User: The site on Mutator protein MutT4, from Planctomycetes bacterium Poly30, features a proline in a loop that runs on into a string of acidic residues. I have a 94-residue helical minibinder for it.

Target, possibly one domain of the protein: MAWARSRRSGAGEVEVLTAEEDTLLPMHTPSFTHAGGVVLRLQPGASPLVLVVRPSSGSRSEWVLPKGHIEPGESAEEAAVREVAEEAGVAASDPHYVGFIRYEASRGHVSCAFYSMNEDGPVPSEEDRPVAWLGLEKLRGLMRYPETLALVERAIELRAPR

Starting binder: MPRPRTRDEREAADRALYRRFEAARPQEIPALMREVMRRIDALPSEAEREEAAEILKELRRRLSPEQKEVFKQAQRLYLILRLRVRQRRRRRRR

Predicted complex (target, then binder):
């Protein structure tokens, strides 16, 4: 998947990574290595807040979406719910596929599926990473990769009232 | 705000939870964890649920490495089952 490039033609024009087409069978799903969540806290009359965590390594000035490896016997959707709980201490519900990000990391290829979700209560996290709920405007300056912001924007659009 | 418990009631509940986990054999931890998580999910206020989750997190830190692994796997199973139940409820409401 190619790197998405942001264009500044008026406010808000963003090129989003192509969401994968739905598959009819789980075993024909693309080979994702990782899964993560765009967990939303909806606010009446205001922009939604997004669940974010500090990265496990790297710059302490940025925020990232919770994500991690898909375990054997686990679907990408199940992994996304589990990783949100383990990293951020949130039990999320109502997952819907948003899209994916691909890149090469020092530890290998990453292909990460992302699911939008609703906040649905706390659970004990496994990690002591700082956690925050931040609005999209603040996140624009705090997320390193434009692809991640594009996923967040898409998740918000999919959950917007009709 | 929902009705918070008094300090004495919270401390008593904490001690009871610790005693249950201390008395449990490792093979009993999965069922105990599932019961506790269901009860936390049913608490009436967000503040109570958050406090209970923090208590469970602290309890887990005190477990042996073997017990921590069993706790971790029990939580993973609980989250999967919870997800499936909520998905069925959502489909019926459509």
């Amino acid at each position: 998947m190619a790197w998405a490039r942001s264009r500044r033609s008026g406010a808000g024009e963003v090129e989003v990574l192509t969401a994968e087409e739905d598959t009819l069978l789980p075993m024909h799903t693309p080979s994702f290595t990782h899964a993560g969540g765009v967990v939303l806290r909806l606010q009446p009359g205001a922009s939604p807040l997004v669940l974010v965590v500090r990265p496990s390594s790297g710059s302490r000035s940025e925020w990232v979406l919770p994500k991690g490896h898909i375990e054997p016997g686990e679907s990408a959707e199940e992994a996304a719910v589990r990783e949100v709980a383990e990293e951020a201490g949130v039990a999320a519900s109502d997952p819907h596929y948003v899209g994916f990000i691909r890149y090469e990391a020092s530890r290998g290829h990453v292909s990460c599926a992302f699911y939008s979700m609703n906040e649905d209560g706390p659970v004990p996290s496994e990690e002591d990473r700082p956690v925050a709920w931040l609005g999209l405007e603040k996140l624009r300056g705090l997320m390193r990769y434009p692809e991640t912001l594009a996923l967040v924007e898409r998740a918000i659009e999919l959950r917007a009232p009709r | 705000m929902p009705r918070p418990r008094t300090r004495d009631e919270r401390e008593a509940a904490d001690r009871a939870l610790y005693r249950r986990f201390e008395a449990a054999r490792p093979q009993e931890i999965p069922a105990l964890m599932r019961e506790v998580m269901r009860r936390i999910d049913a608490l009436p206020s967000e503040a109570e649920r958050e406090e209970a989750a923090e208590i469970l997190k602290e309890l887990r830190r005190r477990l042996s490495p073997e017990q921590k692994e069993v706790f971790k796997q029990a939580q993973r199973l609980y989250l999967i089952l919870r997800l499936r139940v909520r998905q069925r409820r959502r489909r019926r409401r459509r």

How do they meet?

Advisor: That proline is the target's Pro124, in a loop running from Pro122 to Asp128. The binder's third helix lies along this loop, while its fourth also reaches the target's Asp120 and the helix bearing Glu78 and Ala85. All structures and effects on binding here are computed, with no experiment behind them. Each candidate is compared with the parent, the best design up to that point.

User: What does Glu46→Leu do in the third helix?

Advisor: The modelled interface is essentially unchanged. Leucine replaces a negative charge near the target's Glu119 with a nonpolar contact, but the binder's Lys57 loses its hydrogen bond to the target's Ser125. Gains and losses may cancel, and the parent stays.

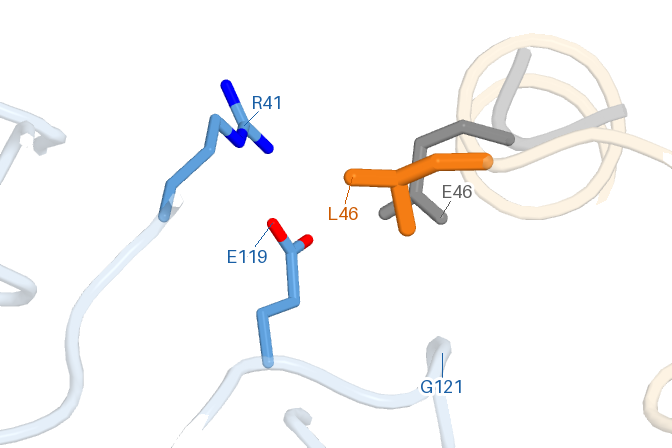
Glu46→Leu near the target's Arg41, Glu119 and Gly121, with the old side chain overlaid in gray, the new one in orange and target residues in blue. Here and below, any dashes link polar atoms that lie close in one sampled model; only those that persist from model to model count as bonds in the text.

User: And Arg60→Phe in the third helix, with Leu79→Tyr in the fourth?

Advisor: The pair is predicted to impair binding severely. In the parent, Arg60 hydrogen-bonds to the target's Ser125 backbone and Leu79 rests against its Ala85. Phenylalanine cannot make that bond, and tyrosine may be too bulky. No reliable pose emerges, and either swap could be responsible.

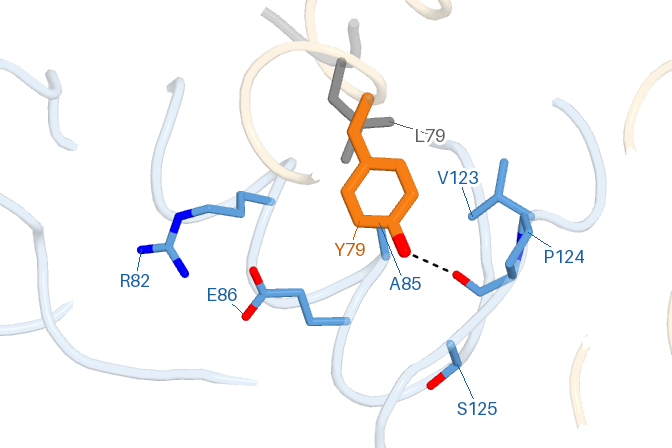
Leu79→Tyr with the target's Arg82, Ala85, Glu86 and Val123 to Ser125.

User: What about Gln75→Phe and Arg90→Asn, both in the fourth helix?

Advisor: The modelled interface improves, making this the new parent. Phenylalanine gives up glutamine's hydrogen bond to the target's Pro124 backbone but covers both Val123 and Pro124, a nonpolar surface suited to a ring. Asn90 only grazes the target's Asp94, where arginine had a salt bridge. The ring is the likelier benefit, though the swaps are not separated.

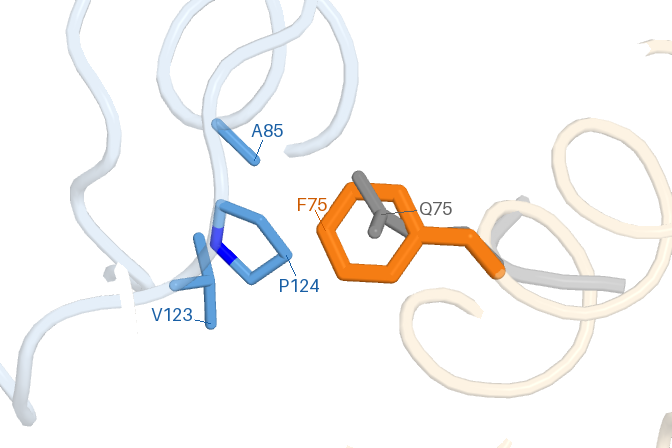
Gln75→Phe beside the target's Ala85, Val123 and Pro124.

User: How does the binder's Arg82→Ser fare?

Advisor: It is predicted to impair binding greatly. From the fourth helix, arginine forms a salt bridge with the target's Asp120 and a hydrogen bond to its backbone. Serine is short and uncharged and holds no lasting contact. The binder shifts, suggesting that this arginine helps position it.

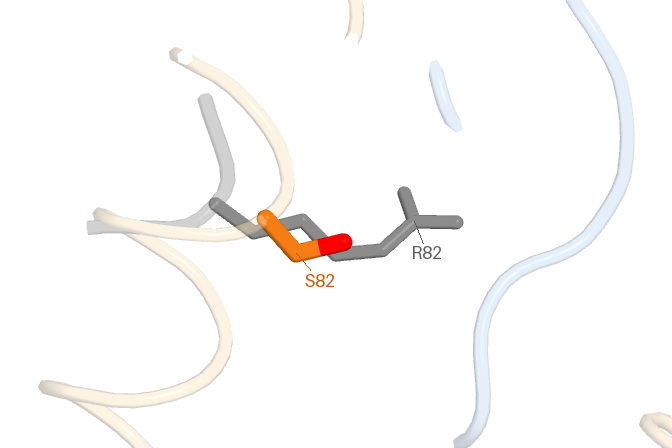
Arg82→Ser in overlay, with no target residue near enough to draw.

User: Take Arg61→Val, in the third helix.

Advisor: The modelled interface deteriorates. Arginine pairs with the target's Asp128 at the acidic end of the loop, whereas valine makes no persistent contact. The lost salt bridge probably explains the cost.

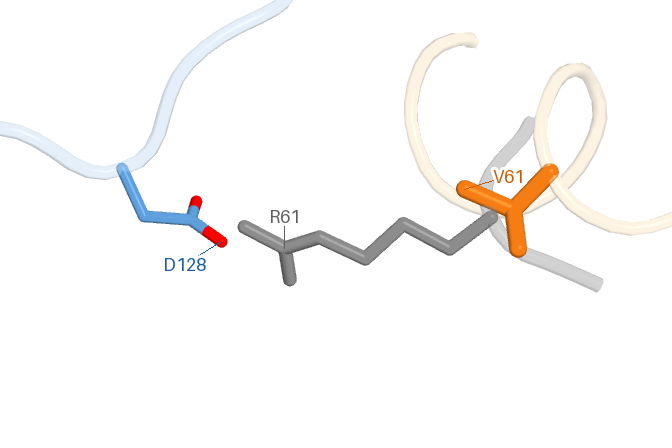
Arg61→Val with the target's Asp128.

User: What happens with Arg82→Met on the binder?

Advisor: The modelled interface deteriorates sharply. Methionine touches the target's Val123 and Pro124 in a shifted pose, and the bonds to Asp120 are gone. Taken with serine, this suggests that the position needs arginine's charged, hydrogen-bonding tip as well as length.

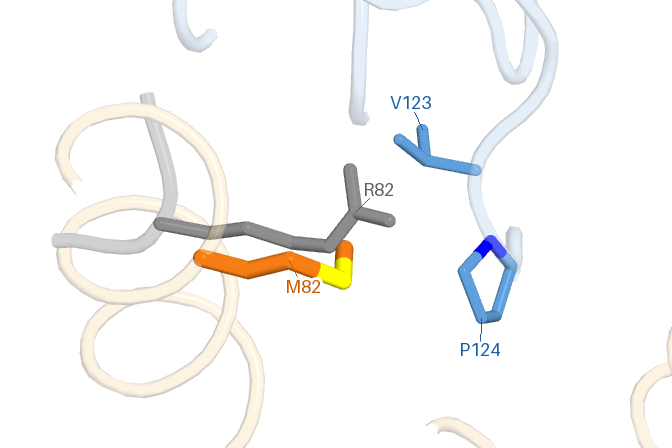
Arg82→Met in overlay beside the target's Val123 and Pro124.

User: And Glu11→Val, in the first helix?

Advisor: This swap is predicted to improve binding, and it joins the parent. Neither side chain has a stable contact with the target. Elsewhere, the binder's Arg82 now touches the target's Ala91, but the contacts do not really explain the gain, which may be indirect.

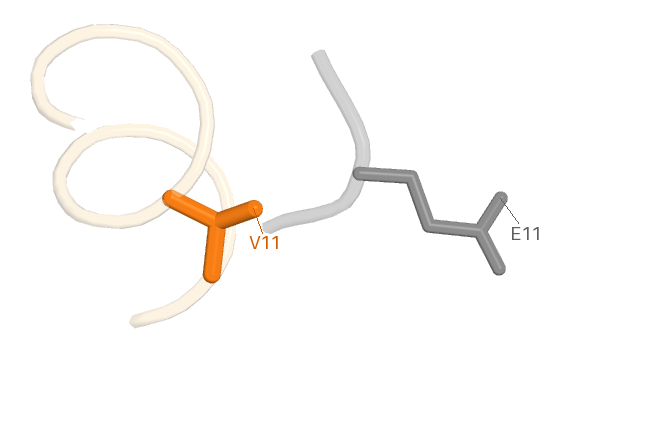
Glu11→Val in overlay, with no target residue within drawing range.

User: What of Arg49→Ala, in the third helix?

Advisor: It is predicted to impair binding. Both residues touch the target's Pro122, but alanine offers much less surface than arginine's long stem. The binder's Glu46 also loses touch with that proline, so thinner coverage is a plausible cause.

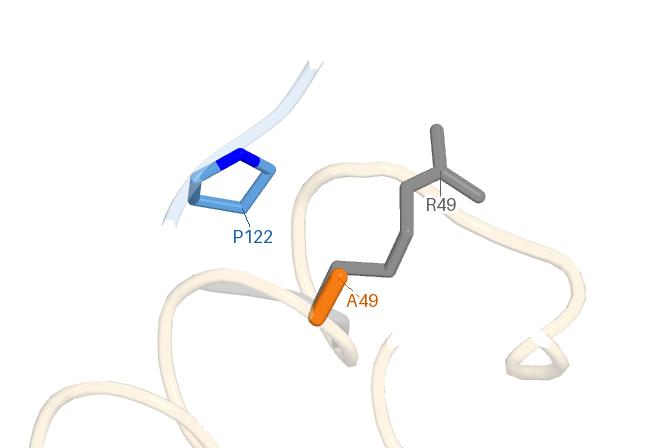
Arg49→Ala against the target's Pro122.

User: Does Glu46→Leu behave differently on the current parent?

Advisor: The modelled interface again holds about level, so the swap is not kept. Leucine preserves glutamate's contact with the target's Pro122 and removes the like charge near Glu119, while the binder's Met37 slips off Pro124. That repulsion seems to matter little.

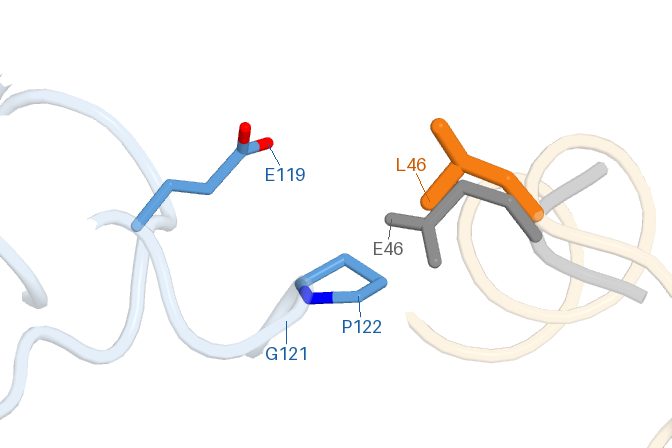
Glu46→Leu with the target's Glu119, Gly121 and Pro122.

User: How about Arg61→Lys together with Phe75→Asn?

Advisor: Together they are predicted to impair binding markedly. Lys61 keeps the salt bridge to the target's Asp128, but small, polar Asn75 merely brushes Pro124, where the ring covered both it and Val123. Losing that cover is the likelier cause, although lysine is not tested alone.

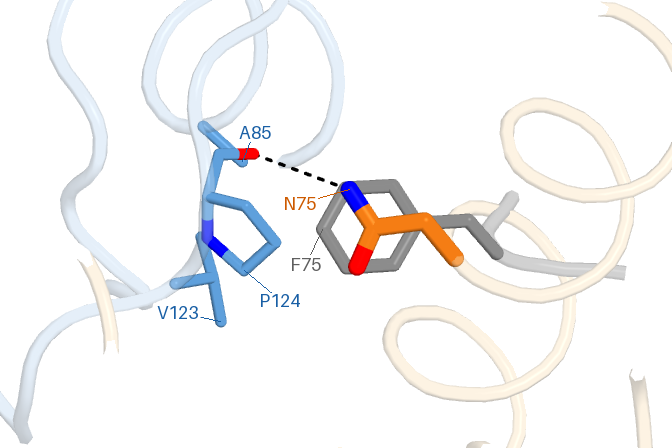
Phe75→Asn near the target's Ala85, Val123 and Pro124.

User: And Met37→Ile in the second helix, with Arg84→Gln in the fourth?

Advisor: The modelled interface deteriorates badly. Methionine reaches the target's Val123 and Pro124, which shorter, branched isoleucine fails to do. Neutral glutamine loses arginine's salt bridge to the target's Glu78. Either loss, or both, could account for the result.

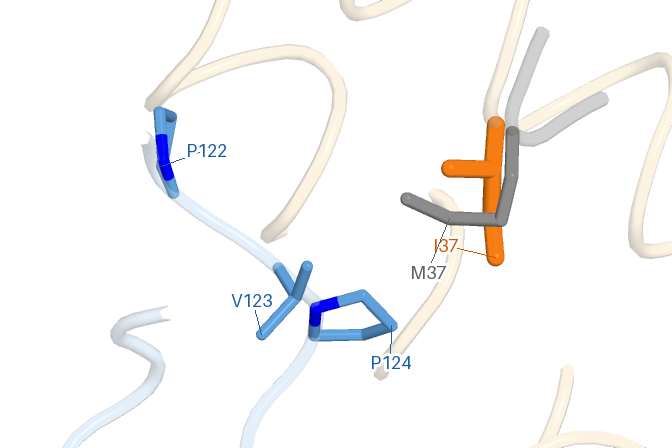
Met37→Ile with the target's Pro122, Val123 and Pro124.

User: What does Leu79→Lys do?

Advisor: It is predicted to impair binding heavily. Leucine sits against the target's Ala85, and with lysine the complex has no dependable pose. Burying a charge against so nonpolar a partner is probably costly.

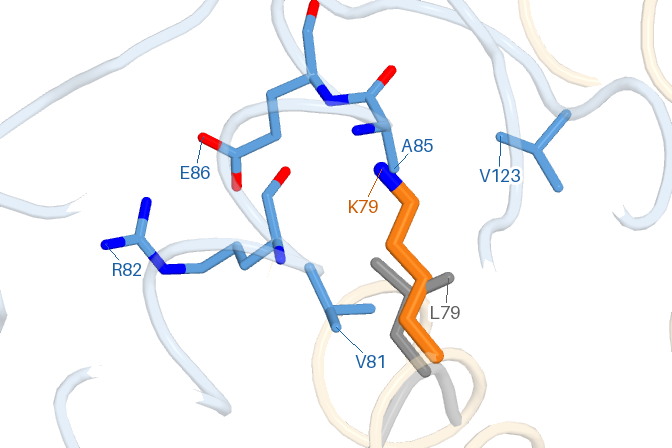
Leu79→Lys laid onto the parent's pose, among the target's Val81, Arg82, Ala85, Glu86 and Val123.

User: And Arg49→Gln combined with Leu79→Arg?

Advisor: The modelled interface deteriorates steeply. The binder adopts another pose, in which Arg79 leaves the target's Ala85 for a salt bridge with Asp128, and Gln49 leaves Pro122 and just skims Ser57. This fits the idea that position 79 tolerates charge poorly, though Gln49 may contribute.

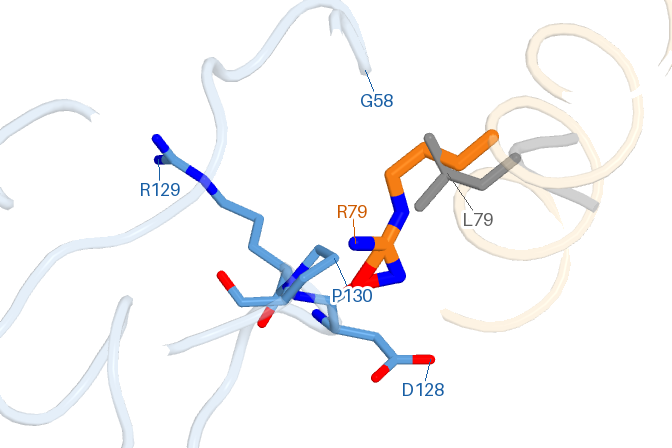
Leu79→Arg in overlay with the target's Gly58, Asp128, Arg129 and Pro130.

User: What about Glu46→Asp with Gln87→Trp?

Advisor: These swaps are predicted to impair binding substantially. Aspartate stays negative but has less contact with the target's Pro122. In the fourth helix, Gln87 lightly touches the target's Glu77 and Pro95, while tryptophan only grazes Asp94. Such faint contacts do not explain so large a drop.

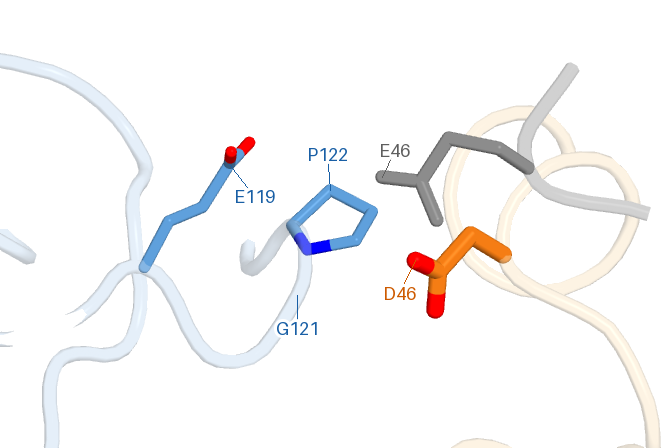
Glu46→Asp near the target's Glu119, Gly121 and Pro122.

User: How does Lys57→Leu fare in the third helix?

Advisor: The modelled interface deteriorates drastically, leaving no trustworthy pose. Lysine lies along the target's Pro124, hydrogen-bonds to Ser125 and the Glu127 backbone, and pairs with Asp128. Leucine can mimic the stem but not the charged tip, which this acidic stretch appears to need.

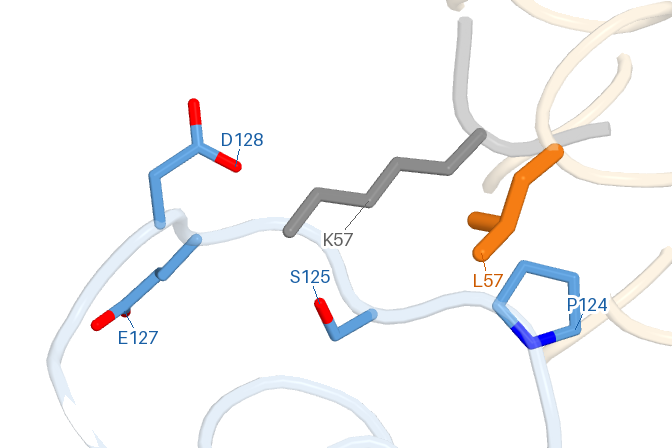
Lys57→Leu with the target's Pro124, Ser125, Glu127 and Asp128.

User: And Glu46→Leu with Ala53→Val, also in the third helix?

Advisor: The pair is predicted to improve binding and is kept. Leu46 touches the target's Pro122, and Val53 meets Pro122, Val123 and Pro124, as alanine did. Since Glu46→Leu alone makes little difference on the same parent, valine probably supplies the gain by filling the space more snugly, though the two could cooperate.

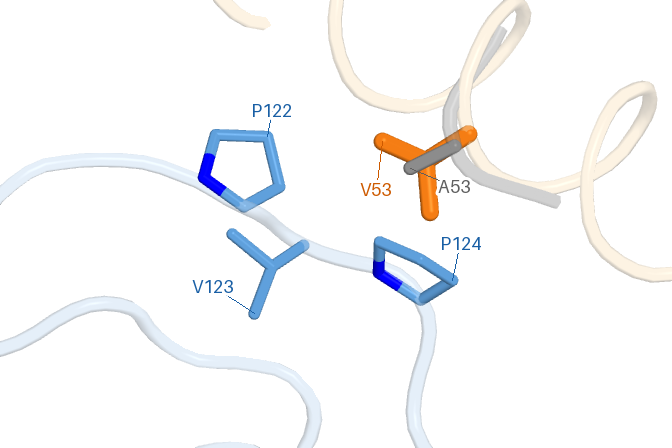
Ala53→Val against the target's Pro122, Val123 and Pro124.

User: Which design comes out best overall?

Advisor: That one, carrying Glu11→Val, Glu46→Leu, Ala53→Val, Gln75→Phe and Arg90→Asn. It is predicted to improve binding greatly over the start, and its interface is modelled with confidence.

Final binder: MPRPRTRDERVAADRALYRRFEAARPQEIPALMREVMRRIDALPSLAEREEAVEILKELRRRLSPEQKEVFKQAFRLYLILRLRVRQRRNRRRR

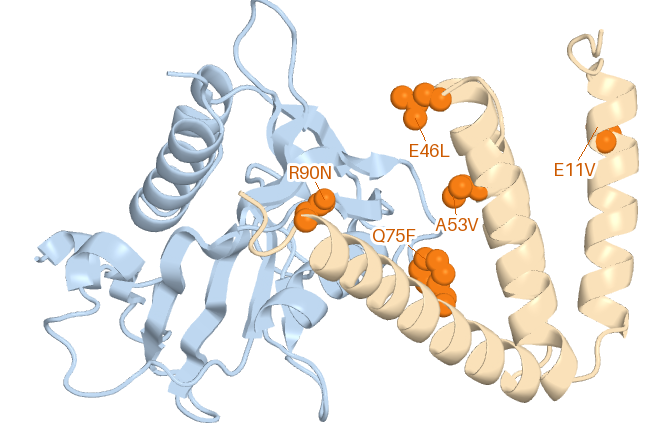
The whole final complex, with the target in pale blue, the binder in pale orange and the side chains that differ from the start as orange spheres.

User: So what does this target want from a binder?

Advisor: The predictions favor nonpolar cover over the target's Pro122, Val123 and Pro124, with valine at binder position 53, a long side chain at 49 and, on evidence from paired swaps, phenylalanine at 75 and methionine at 37. They also favor leucine at 79, against the target's Ala85.

Around that patch, they favor long, positive side chains: the binder's Arg82 at the target's Asp120, Lys57 along the acidic loop and Arg61 at Asp128. The binder's Arg60 and Arg84 look worth keeping, though neither is changed alone. Position 46 accepts glutamate or leucine, and valine is preferred at 11 for unclear reasons.

The things to avoid, by these predictions, are removing the positive charge at binder positions 57, 61 or 82, placing a charge at 79, and shrinking the side chains that cover the target's prolines.